# Designing a minibinder for ribosomal protein uS10

How does a small protein grip a surface that combines an exposed strand edge, a proline-rich hydrophobic loop and a scattering of lysines? Backbone hydrogen bonds need alignment, nonpolar groups need a close fit, and salt bridges must compete with water. This is the problem posed by small ribosomal subunit protein uS10 from Mycoplasma. Every structure and binding outcome here is computed, not measured.

Target: MAKVTIKVKAFEASLVDAAALKIVETAKAAGAKVSGPVPLPTKREVFTVLKSVHVNKKSREQFEIRTNKRLIKLAEVSAELMDKLQRLNLPSGVKVEVINK

Starting binder: GPELIYDPDEAFRLLRAAMEREARDARAEMARARSRRSRREIYEEYLEDARDLFELFMEDKREAMEEIEEVRRENRRRRRR

A model of the two together, with the target as the first chain:
Amino acid sequence: MAKVTIKVKAFEASLVDAAALKIVETAKAAGAKVSGPVPLPTKREVFTVLKSVHVNKKSREQFEIRTNKRLIKLAEVSAELMDKLQRLNLPSGVKVEVINK
Amino acid sequence: GPELIYDPDEAFRLLRAAMEREARDARAEMARARSRRSRREIYEEYLEDARDLFELFMEDKREAMEEIEEVRRENRRRRRR
């Protein structure tokens, strides 16, 4: 039986969780064995901009972009399910990576 | 350029929670199994799944560390100009 791992990424936790739920529901409806979604560490990108001449490190402006990540492990995956997952309509801003493992 | 952050405490906590969930799910499945052979097969699958999950977490960490080093290298190069 085929096993597939799906990694889902998005800049908003609500988006990644909604996408993960849709993948899980689709896989369950197709009869696959589903484990997850499992959260992975959030990627944090921090940009620092100096705002004034009287510099306090704690008063500097910082911008943060967070990439939320989830893992979904599928077992007993049919070719029909794989085709469905590739065609799945997910919200804009969601990135999906398929790992055959 | 930006600074990338990898939080090892978050990573360890998430890994431990994931492993505990796998063990709990396997135990529940074995409790429902009708035969010793089925229970053994479920346990062996759990061991494989746990190892695979651990390896997926380690690969995610490795990717993060590689990206962090690349960003640090680029930042050093910009500052030397």

The binder's opening strand pairs with the target strand at Arg44 and Val46. Its first helix lies along the target's Gly36–Thr42 loop, and its second presents acidic and nonpolar side chains to the target's sheet. Each step mutates the best design so far, the incumbent.

## L14I+R21K

In the binder's first helix, Leu14 rests on target Pro39, Leu40 and Pro41, while Arg21 hydrogen-bonds to the backbone of target Pro37. Do isoleucine and lysine raise binding?

They don't; predicted binding falls sharply, and no reliable complex emerges. Branching nearer the backbone or losing the guanidinium group may spoil the fit.

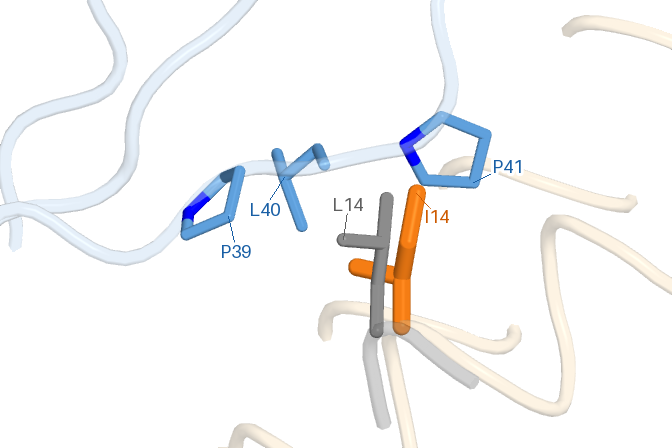
L14I beside target Pro39, Leu40 and Pro41, with the old side chain gray, the new orange and the target blue. Here and below, any dashes link polar atoms that lie close in one sampled model; a bond that most other predictions lack is treated as absent in the text.

## E3P+E48Q

Binder Glu3 pairs its backbone with target Val46, and second-helix Glu48 forms a salt bridge with target Lys3. Is E3P+E48Q better, worse or tied?

Far worse, the prediction says, with no dependable placement. Proline lacks an amide hydrogen and could disrupt strand pairing, though the lost charge may also matter.

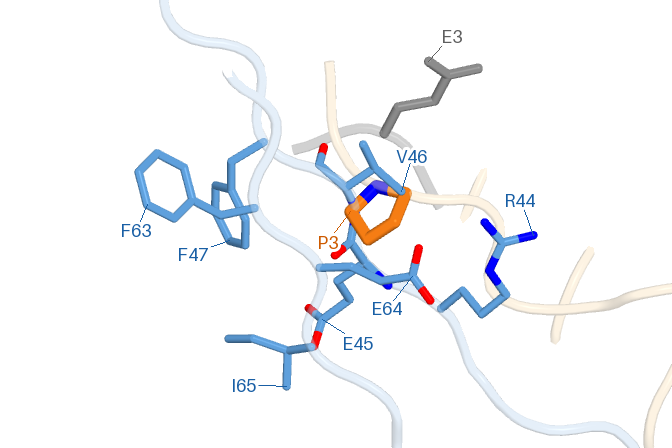
E3P overlaid on the incumbent's pose, near target Glu45, Val46 and Phe47.

## E10R+A18V

On the binder's first helix, Glu10 lies against target Pro41 and Ala18 grazes target Val38. Is E10R+A18V predicted to bind better?

No, much worse, and its position is uncertain. Reversing a charge near a lysine-rich target and crowding the loop are both plausible causes.

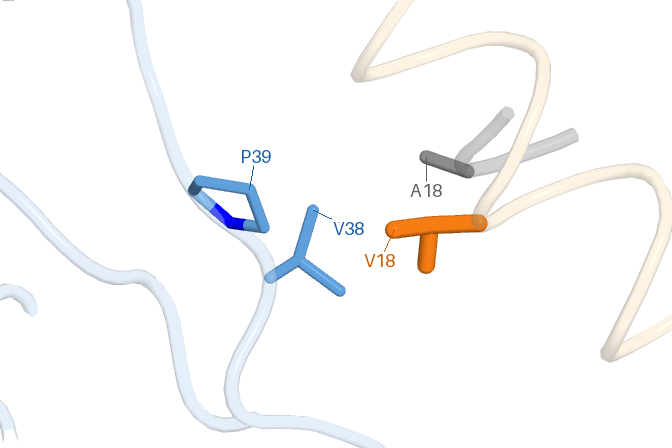
A18V overlaid on the incumbent's pose, beside target Val38 and Pro39.

## E10N+D52W

Binder Glu10 touches target Pro41, and second-helix Asp52 pairs with target Lys73. Do asparagine and tryptophan strengthen binding?

They weaken it greatly in the prediction, leaving no convincing arrangement. Removing two negative charges may reduce attraction, and the indole may be hard to accommodate.

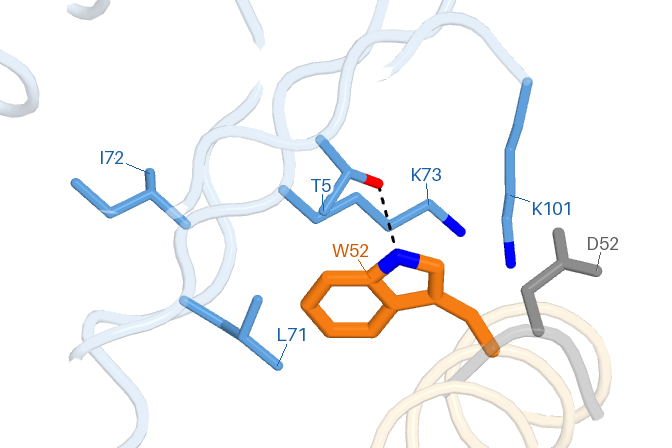
D52W near target Thr5, Leu71 and Lys73.

## L4H+Y6K

The binder's strand residue Leu4 leans on target Glu45, and Tyr6, in the following loop, on target Pro41. Does L4H+Y6K win, lose or tie?

It is predicted to lose heavily and cannot be placed reliably. Both replacements are more polar, which may weaken packing around the paired strands.

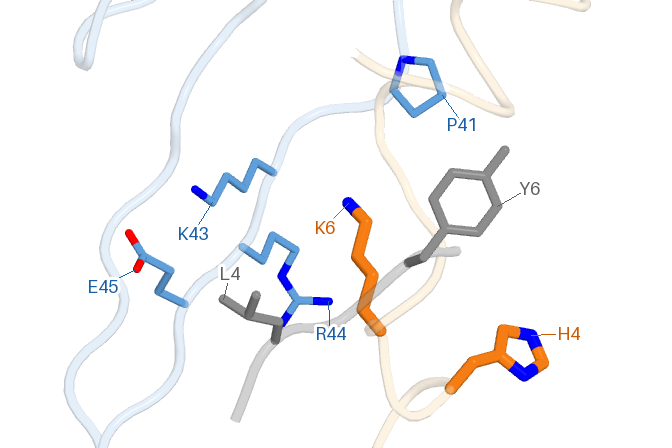
L4H+Y6K overlaid on the incumbent's pose, near target Pro41, Lys43 and Glu45.

## L4D+E29D

Binder Leu4 contacts target Glu45, while first-helix Glu29 bridges to target Lys33. Should two aspartates make a better binder?

No, the prediction is far worse, with no settled complex. Asp4 could repel target Glu45, and the shorter Asp29 might fall short of its lysine.

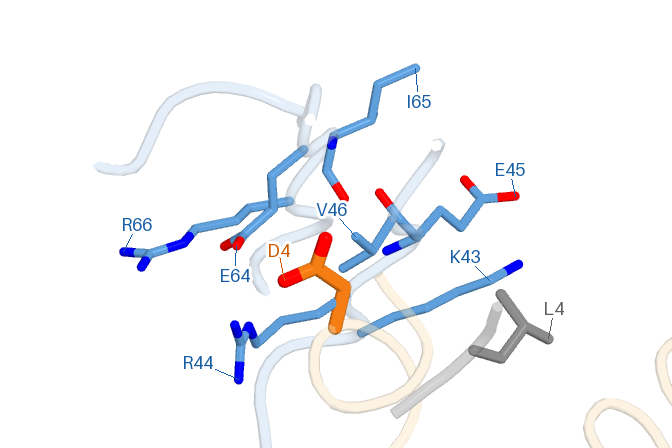
L4D overlaid on the incumbent's pose, near target Lys43, Glu45 and Arg66.

## L14F+R21M

Binder Leu14 covers target Pro39 through Pro41, and Arg21 bonds to target Pro37's backbone. Do phenylalanine and methionine raise binding?

They don't; they lower predicted binding. Phe14 keeps leucine's partners, and Met21 lies on target Gly36 and Val38. Binder Ala18 also settles against that valine, while Glu10 trades target Pro41 for hydrogen bonds to target Thr42. Perhaps these gains cannot repay arginine's lost hydrogen bond, or the ring fits less well.

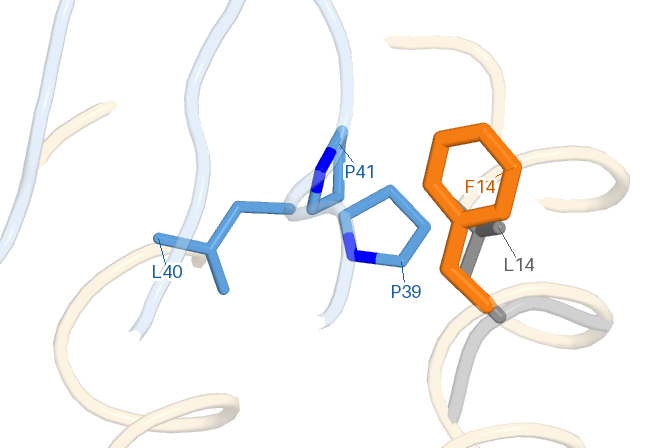
L14F against target Pro39, Leu40 and Pro41.

## E10L+F57Y

Binder Glu10 meets target Pro41, and second-helix Phe57 sits on target Val38 and Leu40. Is E10L+F57Y better, worse or level?

Far worse by computation, without a trustworthy binding position. Tyrosine may push a hydroxyl into a nonpolar patch, and losing glutamate's charge could add to the cost.

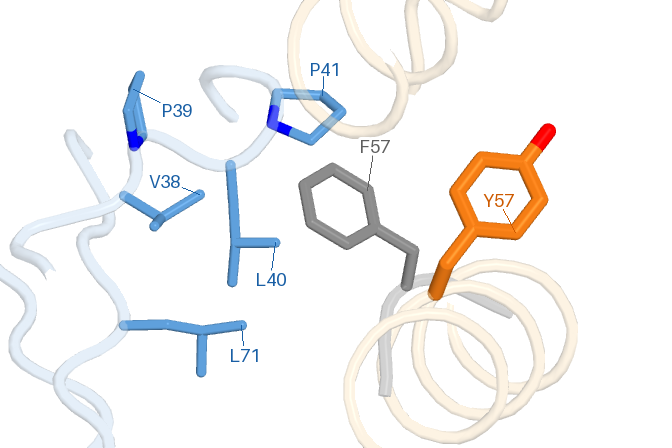
F57Y overlaid on the incumbent's pose, near target Val38, Leu40 and Leu71.

## P2R+E29D

Pro2, on the binder's strand, touches target Phe47, and binder Glu29 pairs with target Lys33. Is P2R+E29D predicted to bind better?

Yes, and it becomes the incumbent. Arg2 keeps the Phe47 contact and adds a salt bridge to target Glu45, while Asp29 has no lasting partner. Binder Gly1 gains backbone pairing with target Thr48, Leu4 reaches target Lys43, and Glu10 bonds to target Thr42's backbone. A better-secured strand probably outweighs the lost bridge. Since E29D is tolerated here, L4D looks the likelier culprit earlier.

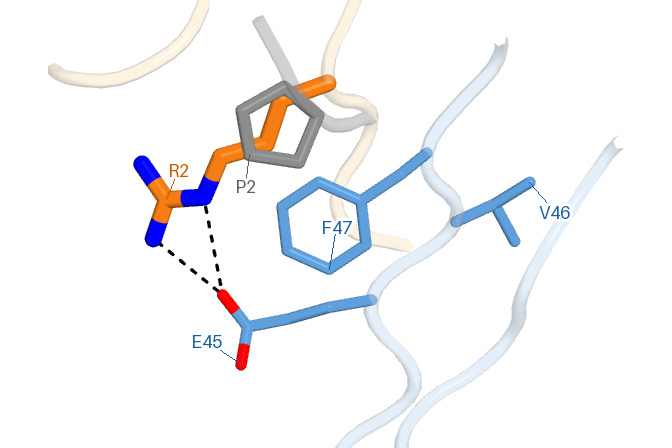
P2R beside target Glu45, Val46 and Phe47.

## E10R+E45Q

Binder Glu10 now contacts target Pro41 and Thr42. The binder's own Glu45, in the second helix, bridges to target Lys33. Does E10R+E45Q improve binding?

It doesn't; predicted binding drops steeply. Arg10 makes no consistent contact, and Gln45 only brushes target Lys3. Again, added net positive charge may suit this basic surface poorly.

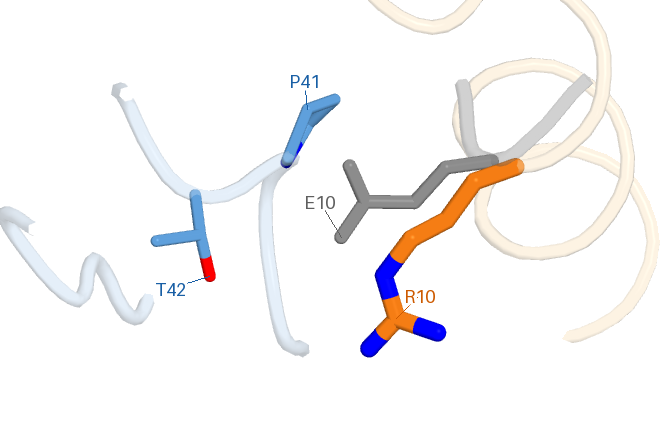
E10R near target Pro41 and Thr42.

## L4I+I5Y

On the binder's strand, Leu4 touches target Lys43 and Glu45, while Ile5 meets target Arg44 through packing and backbone pairing. Does L4I+I5Y win, lose or tie?

It wins in the prediction, and both mutations carry forward. Those contacts persist, and Tyr5 also reaches target Val46. Isoleucine's preference for strands and tyrosine's broad face could each contribute.

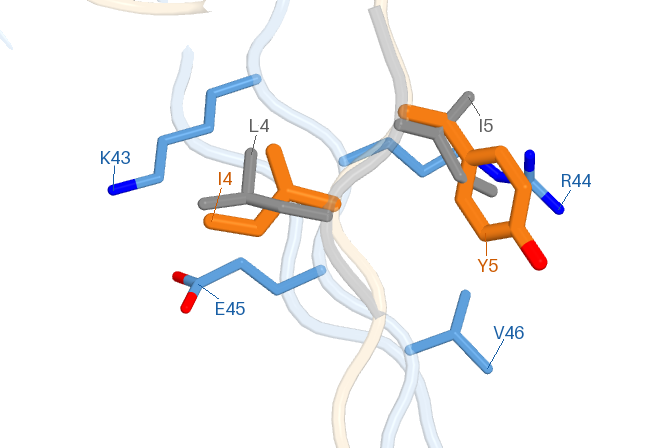
L4I+I5Y along target Lys43, Arg44, Glu45 and Val46.

## Y6F+E22F

Binder Tyr6 rests on target Pro41, and first-helix Glu22 hydrogen-bonds to target Ser35. Are two phenylalanines expected to bind better?

No, about the same, so the incumbent stays. Phe6 retains the proline contact, and Phe22 lies against the serine. Binder Asp49's bridge to target Lys73 becomes simple packing, Ala18 gains target Val38, and Phe57 shifts from that valine to target Leu71. New packing may roughly offset the lost polar bonds.

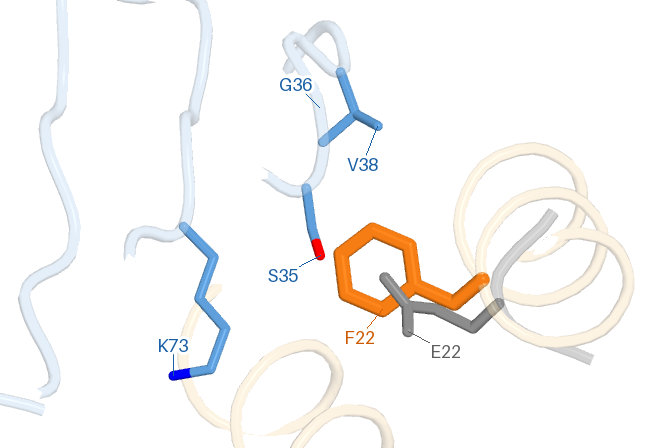
E22F near target Ser35, Val38 and Lys73.

## Y6W+E63D

Binder Tyr6 contacts target Pro41, and second-helix Glu63 pairs with target Lys7. Do a larger ring and a shorter acid raise binding?

They don't; modelled binding declines. Trp6 stays on the proline, but Asp63 loses its partner, probably for lack of reach. Binder Asp52 also loses its bridge to target Lys73, although Glu55 gains one to target Lys101.

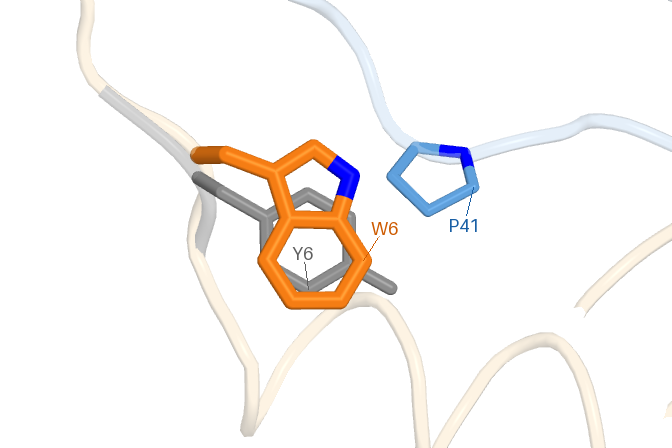
Y6W beside target Pro41.

## I4R+D60F

Binder Ile4 lies against target Lys43 and Glu45. Second-helix Asp60 bridges target Lys7 and Lys69 and touches target Leu40. Is I4R+D60F better, worse or tied?

Far worse, as predicted, with no credible docked arrangement. Phenylalanine cannot replace the salt bridges, and Arg4 may repel target Lys43; either could be responsible.

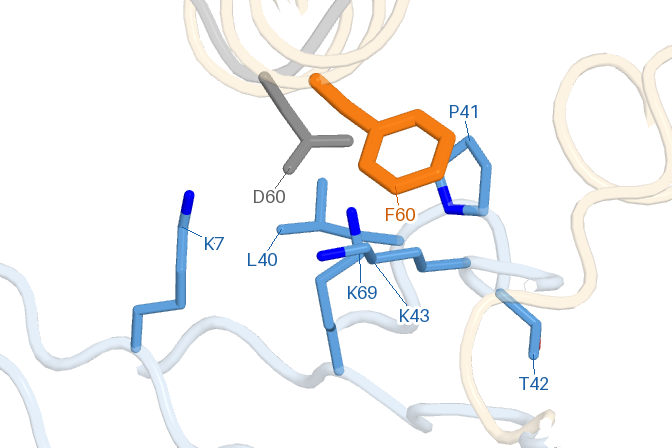
D60F overlaid on the incumbent's pose, near target Lys7, Leu40 and Lys69.

## A11F+R81Q

Ala11, in the binder's first helix, just skims target Pro41, and the binder's terminal Arg81 has no stable target contact. Is A11F+R81Q predicted to bind better?

Yes, and it takes over as incumbent. Phe11 presses against the proline, binder Leu56 gains target Ile99, and Gln81 remains unengaged. Aromatic rings pack well against proline, making Phe11 an appealing explanation, though shedding a positive charge may help too.

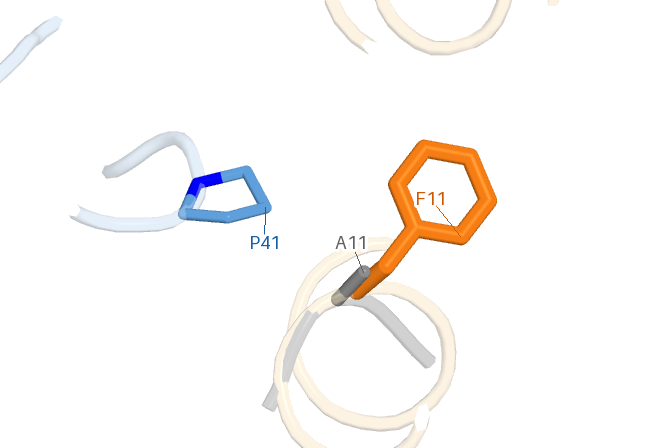
A11F beside target Pro41.

## L14R+A18G

Binder Leu14 spans target Pro39 through Pro41, and Ala18 lightly touches target Val38. Do arginine and glycine strengthen binding?

They don't; it is predicted to weaken. Arg14 keeps target Pro39 and Leu40, bonding to the latter's backbone, but leaves Pro41 and approaches target Arg70. Gly18 still grazes the valine, and binder Phe57 gains target Pro41 and Leu71. Charge repulsion, or glycine loosening the helix, may explain the decline.

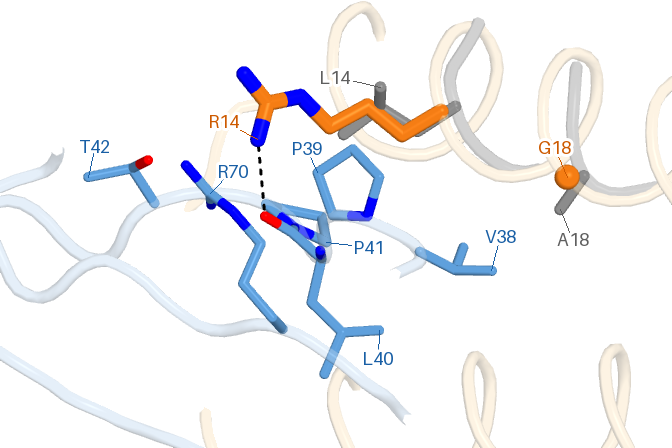
L14R+A18G near target Val38, Pro39, Leu40 and Arg70.

## I4L+F57L

Binder Ile4 contacts target Lys43 and Glu45, and Phe57 covers target Val38 and Leu40. Do two leucines win, lose or tie?

They lose in the prediction. Leu4 keeps both partners, but Leu57 holds only target Leu40. Binder Leu56 loses target Ile99 and Arg2 nears target Lys43, although Asp49 gains a bridge to target Lys33. Thinner hydrophobic coverage is a likely cause.

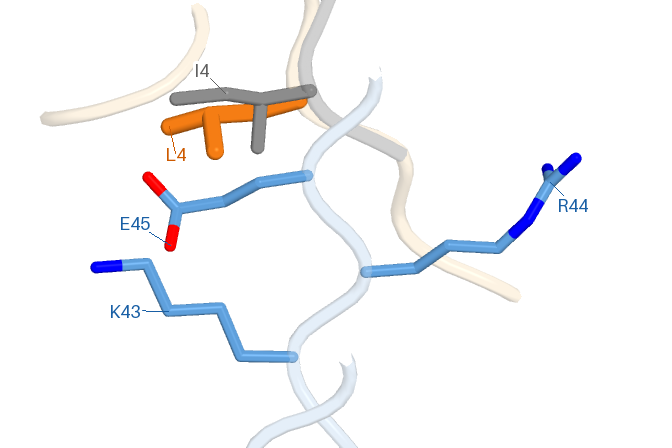
I4L beside target Lys43, Arg44 and Glu45.

## The resulting design

The best design is P2R+L4I+I5Y+A11F+E29D+R81Q. It is predicted to bind far better than the start, with a confidently modelled interface.

Final binder: GREIYYDPDEFFRLLRAAMEREARDARADMARARSRRSRREIYEEYLEDARDLFELFMEDKREAMEEIEEVRRENRRRRRQ

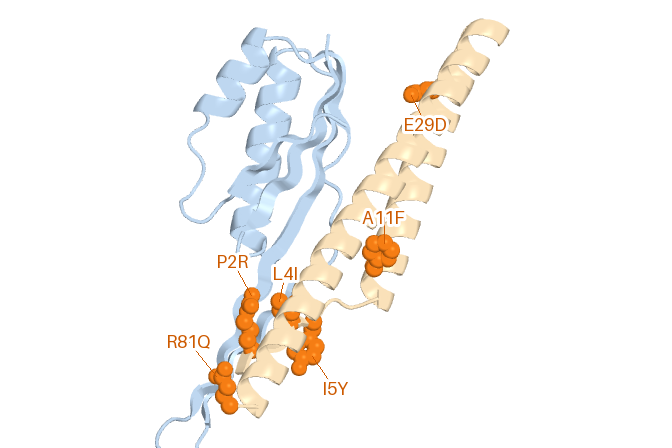
The final complex, with the target pale blue, the binder pale orange and side chains changed from the start as orange spheres.

What, then, does this target want? Because mutations come in pairs, lessons about single positions are inferences.

The predictions favor a binder strand whose positions 1, 3 and 5 pair with the backbone of target Thr48, Val46 and Arg44. They favor arginine at 2 to meet target Glu45, isoleucine at 4 and tyrosine at 5. Around the target's Val38–Pro41 stretch, they favor close packing by binder Leu14 and aromatic rings at 6, 11 and 57, with Glu10 retained. On the second helix, they favor Leu56 against the target's sheet and acids at 49, 60, 63 and 67, long enough to reach its lysines.

The binder's salt bridge at 29 and hydrogen bond at 22 appear dispensable. The predictions disfavor variants with proline at 3, polar or charged residues at 4, replacements for Glu10, Leu14 or Phe57, or second-helix acids removed or shortened.